# Substitutions in a nanobody against a phosphoglycerate mutase-like protein

The target is a phosphoglycerate mutase-like protein from Tremellomycetes.

Target sequence: MSHCPTDKRIFLVRHAQAEHNVFSDWSIHDPSLTPVGRRQAGRLQDETIGSLQGTAQLLVTSPLRRTMETTLIAFPELKRRLEAEGKKVVLLDIAQEVEDLPCDTPLHPREELASSMDGMFSDLDFTGLSPDYASKQGIFDPERAAERAELVRKWLRERPEQEIVLVAHGDILRYIVDGHHSSRRWRNAEVCEFAFQAGFEDPEARLVERRSTHDKKPAVIQTPTPPTSEGSKSPGPMFAMSP

Starting nanobody, numbered sequentially along the chain: EVQLLESGGGEVQPGGSLRLSCAASGFTVSNAQMSWYRQAPGKQREWVSTILSNGGTNYAESVKGRFTISRDNAKNTLYLQMSSLRAEDTAVYYCAAILQEAGKLVPLGFRKKMYWGQGTLVTVKP

Co-folded model of the target and the binder:
């Protein structure tokens, strides 16, 4: 068990393209991946099969459909290896997207999630979902996003695993990495590596991007995707690229 | 400061028509995603229709071909034209808007916020 958080390798991943990204239609409830998004996740699989899929010791995803789909398509060898060690893919309810828009809200109550989408998610570890995970109330309130993100950082720091993959969303990842709703761009299916800035004495469990990744254009996987809805100057930050 | 005020609800016979209006203030409807939702007694709120800022429209299957969403940018007003009404269309209808908060603070990462009107009751007699 690593006792030094600064030695951990945390791979943060934004989900692949989902239905709400195509026309910036945020009224789509808990959207699924598009065909383009499934291909992006497939490329992520190819690009990580010789690296983090062989070394990561825990695979974690937000319980929104697009992040679970990205996880299953992109990291099947990692999942298989971890399952052989008795570890399932972990659903982390506090890693869900920030806002209470329909696209950011889980569609299924906890008890229905395993059977949804023809049982696609049936073998994930559901023990981390609170009964009210879909409510956007309490810790899931959008106004508590910075606090929730700190809980995610602390959760990652407390894990015994030295190398962890977390699949989540553009806005919550800004809070996780930067502590606020920053201008940091997250592309669909982008992977970035982080470590903890200090040991357990850091009350905020702050992350820092790995120096070598930062110095060398840090994205582990570079997609040629145009600017995303959260960072685009044209057609505007809230609109995904149209097909 | 953002307000959404629905009107046009009332009682109607099966097969009848109603036009709902939603007067918006504090923002321009063409810069937002505008939607209608409805909530029948004892049921969860459900999405009905959306008009995107670019004018694109979408509808729930249960209302396709019977309901039409539109807007009048000069009046800053959203509409829902309902026709061929059925008893199952009885609900409180809500206007909703999704728009960015304070545009100059974080130009690449604007928070999007959802705003709701007070609702207008539509009753289709059995």
């Amino acid at each position: 068990m690593s006792h030094c958080p600064t030695d951990k390798r945390i791979f943060l991943v934004r989900h692949a393209q989902a239905e709400h990204n195509v026309f910036s239609d945020w009224s789509i409830h808990d959207p699924s991946l598009t065909p383009v998004g499934r291909r992006q996740a497939g490329r992520l699989q190819d690009e990580t099969i010789g690296s983090l899929q062989g070394t990561a010791q825990l695979l974690v995803t937000s319980p929104l459909r697009r992040t679970m789909e990205t996880t299953l398509i992109a990291f099947p060898e990692l999942k298989r290896r971890l399952e052989a060690e008795g570890k399932k893919v972990v659903l982390l309810d506090i890693a869900q997207e920030v806002e209470d828009l329909p696209c950011d809200t889980p569609l299924h109550p906890r008890e229905e999630l395993a059977s949804s989408m023809d049982g696609m998610f049936s073998d994930l570890d559901f023990t981390g979902l609170s009964p009210d995970y879909a409510s956007k109330q309490g810790i899931f309130d959008p106004e508590r996003a910075a606090e929730r993100a700190e809980l995610v950082r602390k959760w990652l720091r407390e894990r015994p695993e030295q190398e962890i993959v977390l699949v989540a969303h553009g806005d919550i990842l800004r809070y996780i990495v930067d502590g606020h709703h920053s201008s940091r761009r997250w592309r669909n299916a982008e992977v970035c590596e982080f470590a903890f800035q200090a040991g357990f004495e850091d009350p905020e469990a702050r992350l820092v991007e790995r120096r070598s990744t930062h110095d060398k254009k840090p994205a582990v996987i570079q997609t040629p995707t145009p600017p995303t809805s959260e960072g685009s100057k044209s057609p505007g930050p809230m609109f995904a690229m149209s097909p | 400061e953002v307000q959404l005020l629905e009107s046009g609800g009332g009682e109607v016979q099966p097969g009848g028509s109603l036009r709902l209006s939603c007067a918006a203030s504090g923002f321009t409807v063409s810069n937002a995603q505008m939607s209608w939702y409805r909530q029948a007694p004892g049921k969860q709120r459900e999405w009905v229709s959306t008009i995107l800022s670019n004018g694109g429209t979408n509808y729930a299957e249960s209302v396709k071909g019977r309901f039409t969403i539109s807007r009048d940018n000069a009046k800053n007003t959203l509409y829902l034209q309902m026709s061929s009404l059925r008893a199952e269309d009885t609900a409180v209808y809500y206007c909703a808007a999704i728009l960015q908060e304070a545009g100059k603070l974080v130009p690449l990462g604007f928070r999007k916020k959802m705003y709701w009107g007070q609702g207008t009751l539509v009753t289709v007699k059995p």

Every structure and outcome here is a computed prediction; none has been measured.

## Q100E/F110L

Problem: Does Q100E/F110L, in the binder's CDR3 loop, do anything to predicted binding?

Solution: Yes, it is predicted to weaken it. Position 100 has no lasting target contact with either side chain. F110 grazes target H181, and leucine loses that touch, which is too little to explain the result. The starting sequence remains the working design.

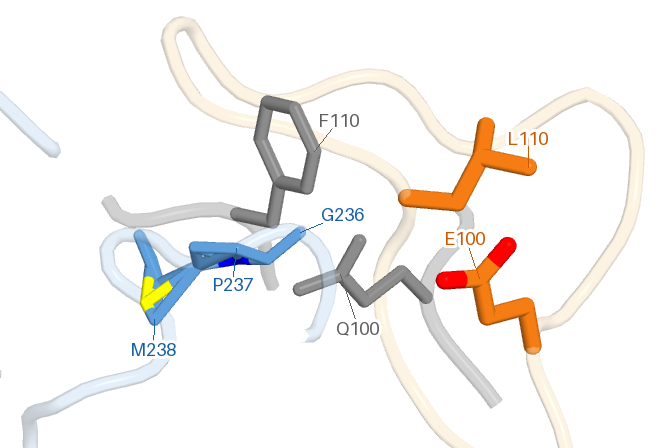
Q100E/F110L near target G236, P237 and M238, with old side chains in gray, new ones in orange and target residues in blue. Dashes in these pictures mark polar contacts in a single prediction; the description keeps to bonds found in a majority of the models.

## S53R/G109S

Problem: Up, down or flat: how does S53R/G109S, in CDR2 and CDR3, affect predicted binding?

Solution: Up, in the model. G109 only brushes target H181 and S182, whereas serine, which adds a hydroxyl, hydrogen-bonds to both backbones and also bonds to and packs against H181. R53 gains just a light touch on target W26.

The binder shifts, bringing Q100 against target W26 and M114 against target L101, while Q33 loses a hydrogen bond to the target's S24 backbone. Serine's bonds are a plausible source of the gain, though neither substitution is tested alone. Both enter the working design.

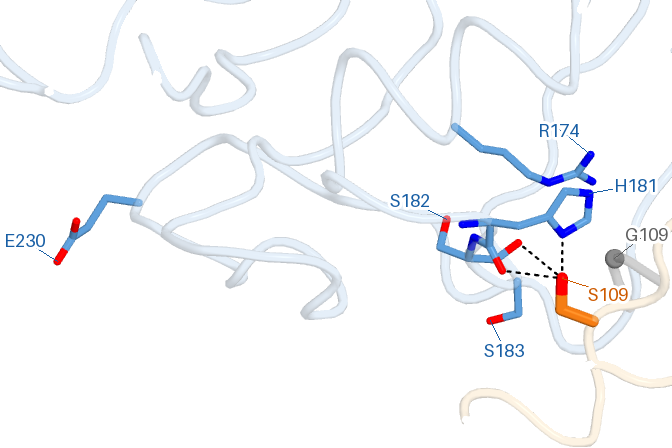
G109S beside target R174, H181, S182 and S183.

## L108R/S109G

Problem: Is binding expected to be tighter or looser after L108R/S109G in CDR3?

Solution: Looser, by prediction. Glycine gives up serine's hydrogen bonds to target H181 and S182, and the binder moves. L108 has no regular partner, while R108 rests against target R185 and puts a positive charge near both that arginine and R174. Lost bonds and repulsion may each contribute. The mutant is dropped.

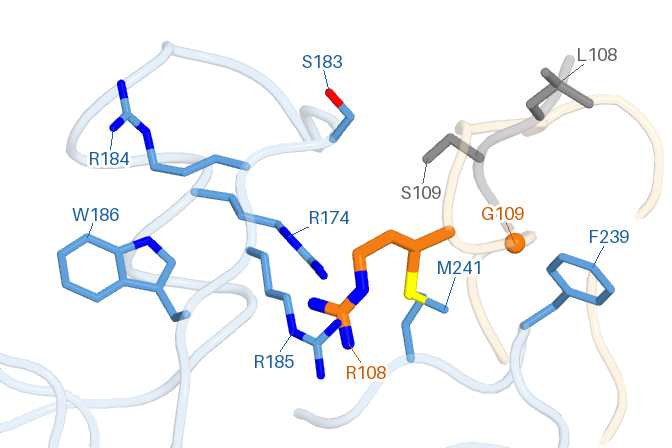
L108R/S109G near target R174, S183 and R185, with the old binder laid onto the new pose.

## R111N

Problem: True or false: the CDR3 mutant R111N is predicted to outperform the working design in binding.

Solution: False, it is predicted to underperform by a wide margin. R111 forms salt bridges with target E99 and E143 and lies against H181. With asparagine, the model cannot place the binder reliably. This short, neutral side chain presumably lacks the reach and charge to engage the glutamates. R111 stays.

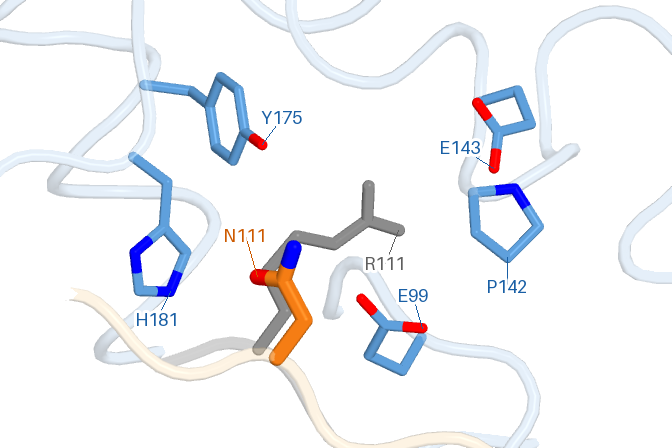
R111N with target E99, E143, Y175 and H181.

## L99I

Problem: Where does L99I, in CDR3, stand relative to the working design in predicted binding?

Solution: Ahead of it, as computed. Neither leucine nor isoleucine keeps a steady hold on the target, so the contacts do not explain the gain. The binder does settle differently, and isoleucine's branching near the backbone may alter the loop's shape. L99I is carried forward.

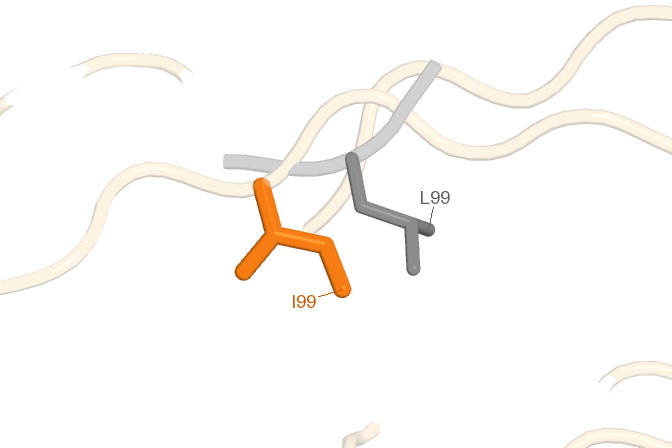
L99I, with no target residue close enough to be drawn.

## Q33F/S109F

Problem: Does Q33F/S109F, in CDR1 and CDR3, change modelled binding at all?

Solution: Yes, modelled binding weakens greatly. Q33 lies against target D25 and W26 and hydrogen-bonds to the W26 backbone, while S109 bonds to target H181 and S182. The mutant yields no dependable complex. Phenylalanine adds bulk and has no polar group to maintain such bonds, so either substitution could be responsible. Neither is kept.

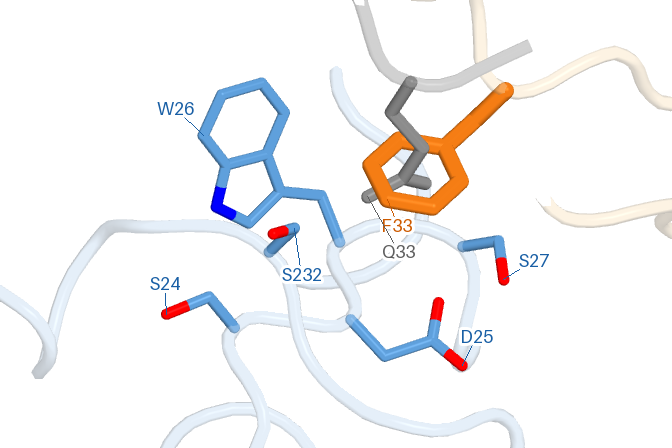
Q33F beside target S24, D25, W26 and S27.

## K112F

Problem: Does predicted binding go up, go down or stay flat with K112F in CDR3?

Solution: The prediction goes down. K112 packs against target W26 and L101, but phenylalanine retains only W26. As the binder moves, Q100 leaves target W26 and L105 leaves target H180, although Q33 regains its bond to the target's S24 backbone. Lysine's long, flexible chain seems to fit this nonpolar patch better than a rigid ring. K112 stays.

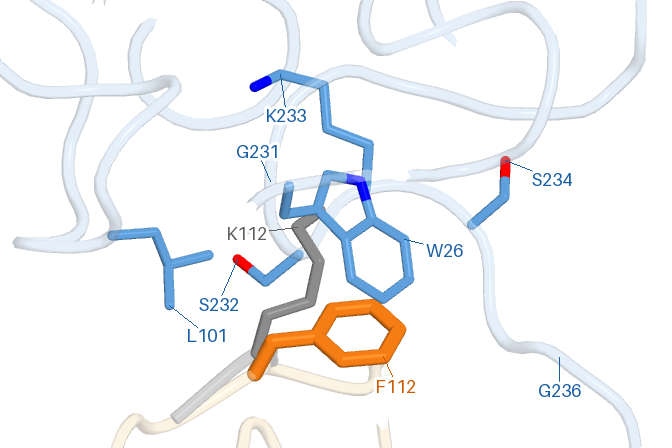
K112F with target W26 and L101.

## T50I/V106A

Problem: Tighter or looser predicted binding after T50I/V106A, in CDR2 and CDR3?

Solution: Looser, according to the model. T50 hydrogen-bonds to target S27; isoleucine has no hydroxyl and merely skims D25 and S27. V106 lightly touches target H180 through S183, while alanine settles against S182. The binder shifts, and Q33 bonds to the target's S24 backbone. Losing the S27 bond may outweigh these gains, but the substitutions cannot be separated. Both are discarded.

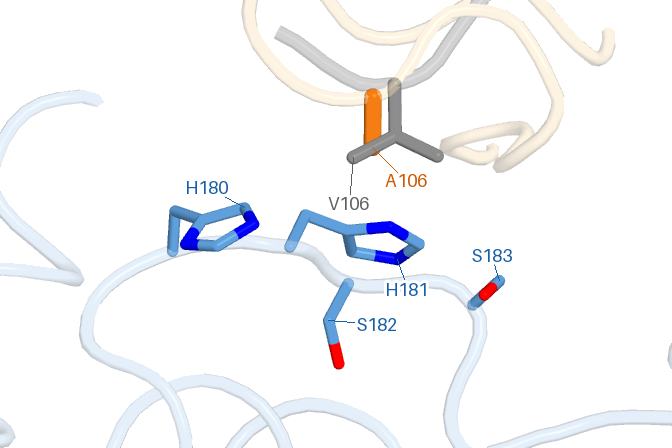
V106A beside target H180, H181, S182 and S183.

## F110W/R111A

Problem: True or false: F110W/R111A, in CDR3, is expected to bind better than the working design.

Solution: False, it is expected to bind far worse. F110 has only a glancing contact with target H181, whereas R111 pairs with target E99 and E143. No trustworthy arrangement emerges for the mutant. Alanine cannot form salt bridges, so the result agrees with R111N, though the larger ring at 110 may also matter. The working design is unchanged.

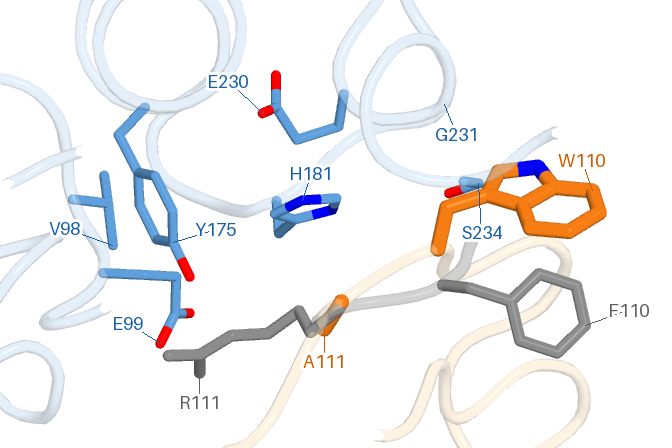
F110W/R111A near target V98, E99, Y175 and H181.

## T50Q

Problem: Where does the CDR2 mutant T50Q stand against the working design in computed binding?

Solution: Far behind it, by prediction. T50 hydrogen-bonds to target S27, and glutamine bonds to both D25 and S27. Binder Q33 also gains a bond to target S27, but the binder repositions and L105 loses its packing on target H180.

These contacts do not readily explain so large a decline. Together with the T50I mutant, the result suggests that this spot suits a small polar side chain, and that extra hydrogen bonds need not mean a better fit. T50 stays.

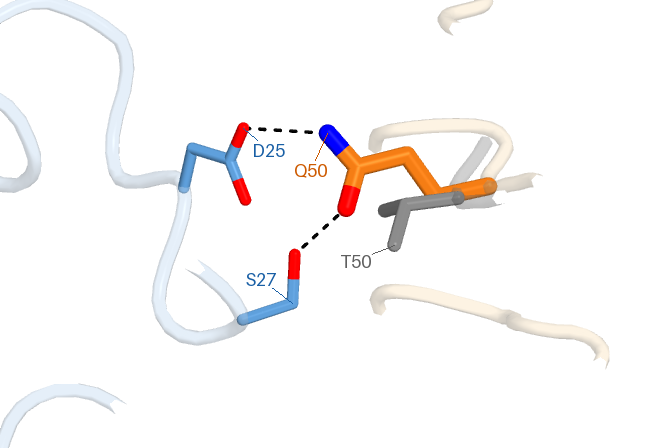
T50Q with target D25 and S27.

## R53S/N58H

Problem: Does R53S/N58H, in CDR2, have any effect on predicted binding?

Solution: Yes, predicted binding becomes much weaker. Position 53 trades a faint contact with target W26 for packing on P235. H58 keeps asparagine's hydrogen bond to target D25 and adds packing there. The shifted binder also gains contacts through Q33, T50 and S109, so the contacts leave the loss unexplained. R53 and N58 are retained.

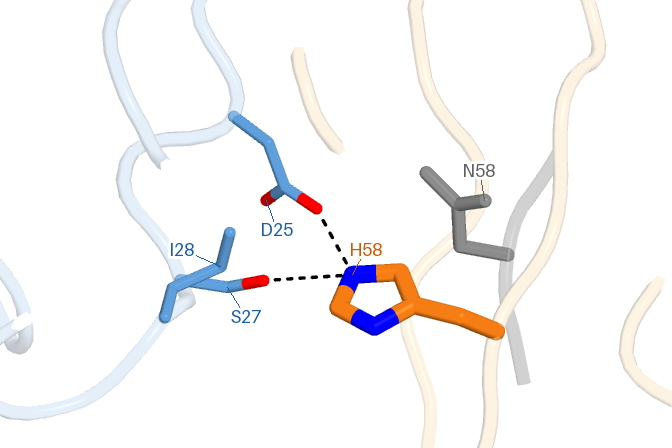
N58H near target D25, S27 and I28.

## I98F/Q100E

Problem: Up, down or flat: what does I98F/Q100E, in CDR3, do to modelled binding?

Solution: Modelled binding goes up. I98 packs against target W26 and L101; in an adjusted pose, phenylalanine keeps both and also reaches S27 and P102. Position 100 rests on target W26 as either glutamine or glutamate. Fuller coverage of this largely nonpolar patch by the ring is a reasonable explanation, although no mutant isolates it. Both substitutions join the working design.

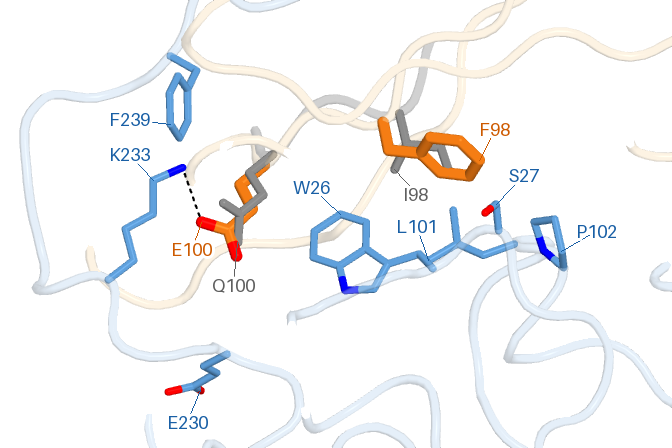
I98F/Q100E with target W26, S27, L101 and P102.

## F110L/Y115T

Problem: Is computed binding tighter or looser after F110L/Y115T in CDR3?

Solution: Much looser, as computed. F110 only brushes target H181, P235 and M238, and Y115 has no persistent target contact, yet the mutant's placement becomes uncertain. Such sparse contacts do not account for this. Both mutants containing F110L fare worse, and the aromatic rings might support the loop's shape, but neither is changed alone. The mutant is set aside.

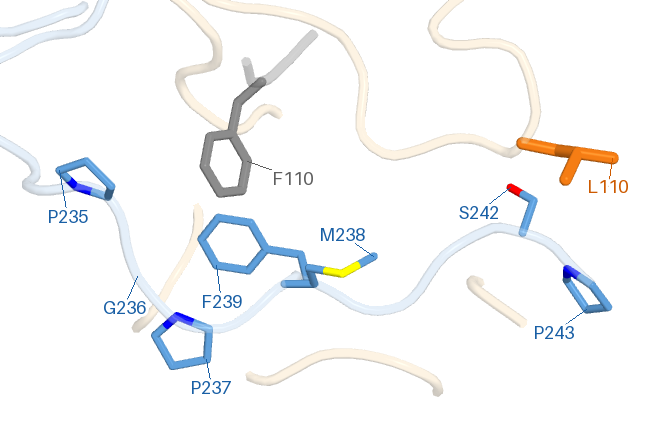
F110L near target P235, M238 and F239, with the mutant laid onto the earlier design's pose.

## N58D/F98Y

Problem: True or false: N58D/F98Y, in CDR2 and CDR3, would beat the working design in predicted binding.

Solution: False, it is predicted to fall far short. N58 hydrogen-bonds to target D25, and F98 covers target W26, S27, L101 and P102. The model finds no convincing way to dock the mutant. Aspartate would put a negative charge beside target D25, and tyrosine could push a hydroxyl into close packing; either might be costly. Neither is adopted.

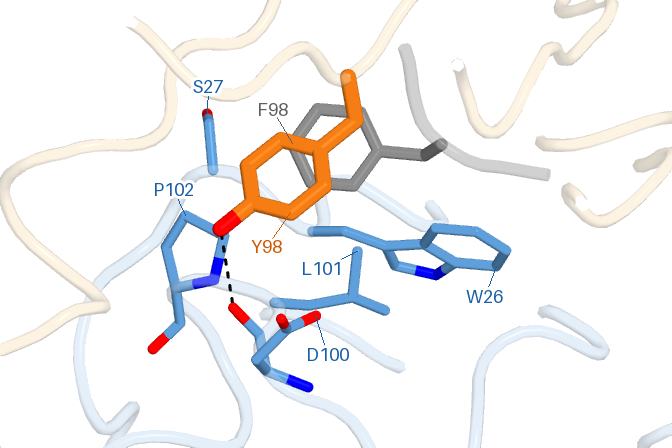
F98Y beside target W26, S27, L101 and P102.

## L105S/S109G

Problem: How does L105S/S109G, in CDR3, rank beside the working design in expected binding?

Solution: Behind it, in the prediction. L105 has no stable contact at this stage, and serine there gains packing on target H180. S109, however, hydrogen-bonds to target R174, H181 and the H181 and S182 backbones, and lies against S183. Glycine leaves just a trace of contact with H181. As in L108R/S109G, losing serine's bonds is a likely cause. The working design stands.

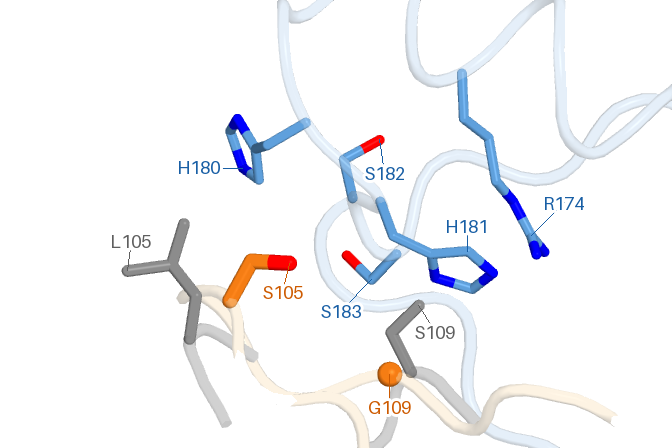
L105S/S109G with target R174 and H180 through S183.

## I99L/R111H

Problem: Does I99L/R111H, in CDR3, do anything to computed binding?

Solution: Yes, computed binding weakens sharply. Position 99 grazes target W26 either way. Histidine, shorter than arginine and mostly uncharged, loses the salt bridges to target E99 and E143 and scarcely reaches E99. The binder shifts, and S109 loses its hold on target S182 and S183. The missing charge fits the other R111 mutants, though undoing L99I may add to the loss. Both are rejected.

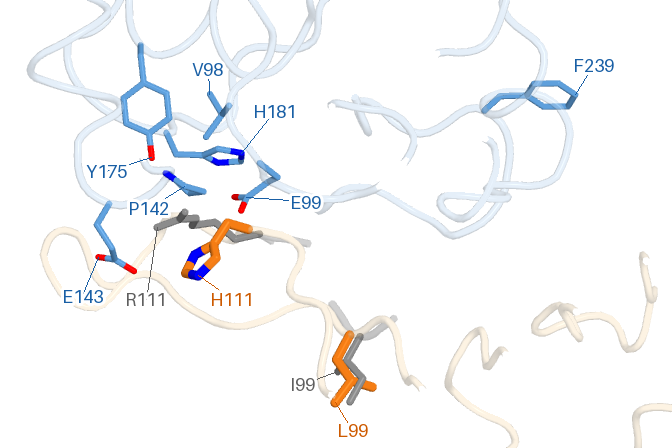
I99L/R111H with target E99, E143, Y175 and H181.

## A102L/V106H

Problem: Tighter or looser modelled binding after A102L/V106H in CDR3?

Solution: Looser, as modelled. Position 102 makes no sustained target contact before or after. Valine's light touches on target H180, H181 and S183 give way to histidine packing against H180, and S109 gains packing on target H181. Nothing in these contacts clearly explains the decline. The mutant is not kept.

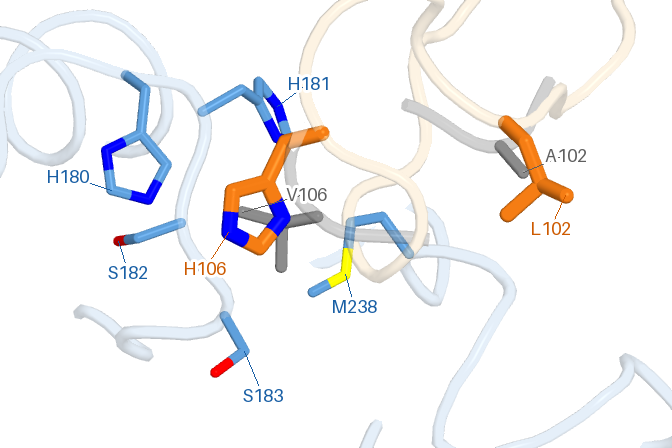
A102L/V106H near target H180 through S183 and M238.

## What the predictions favor

The best design carries S53R/I98F/L99I/Q100E/G109S. It is predicted to bind far better than the starting nanobody, with a confidently modelled interface.

Final sequence: EVQLLESGGGEVQPGGSLRLSCAASGFTVSNAQMSWYRQAPGKQREWVSTILRNGGTNYAESVKGRFTISRDNAKNTLYLQMSSLRAEDTAVYYCAAFIEEAGKLVPLSFRKKMYWGQGTLVTVKP

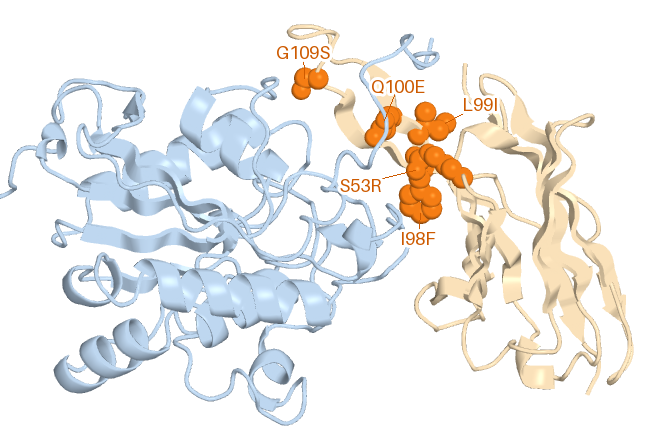
The whole final complex, with the target in pale blue, the binder in pale orange and side chains that differ from the start as orange spheres.

The predictions favor a long, positive side chain facing target E99 and E143. Binder R111 pairs with both, and K113 adds a salt bridge to E143. Against target R174 and H181 through S183, they favor a small hydrogen-bonding residue, serine, at binder position 109.

The target's W26, L101 and P102 patch suits broad packing from binder F98, supported by E100, M114 and the flexible K112. Target D25 through S27 suits neutral polar partners, namely binder Q33, T50 and N58, with L52 packing alongside. Isoleucine is preferred to leucine at binder position 99, despite little direct contact.

The clearest things to avoid are removing the charge at 111, enlarging T50 and putting phenylalanine at 112. Paired substitutions also argue, less directly, against glycine at 109, bulky rings at 33 or 109, replacing F110, and placing like charges beside target D25 or near R174 and R185. Added contacts alone do not guarantee a predicted gain.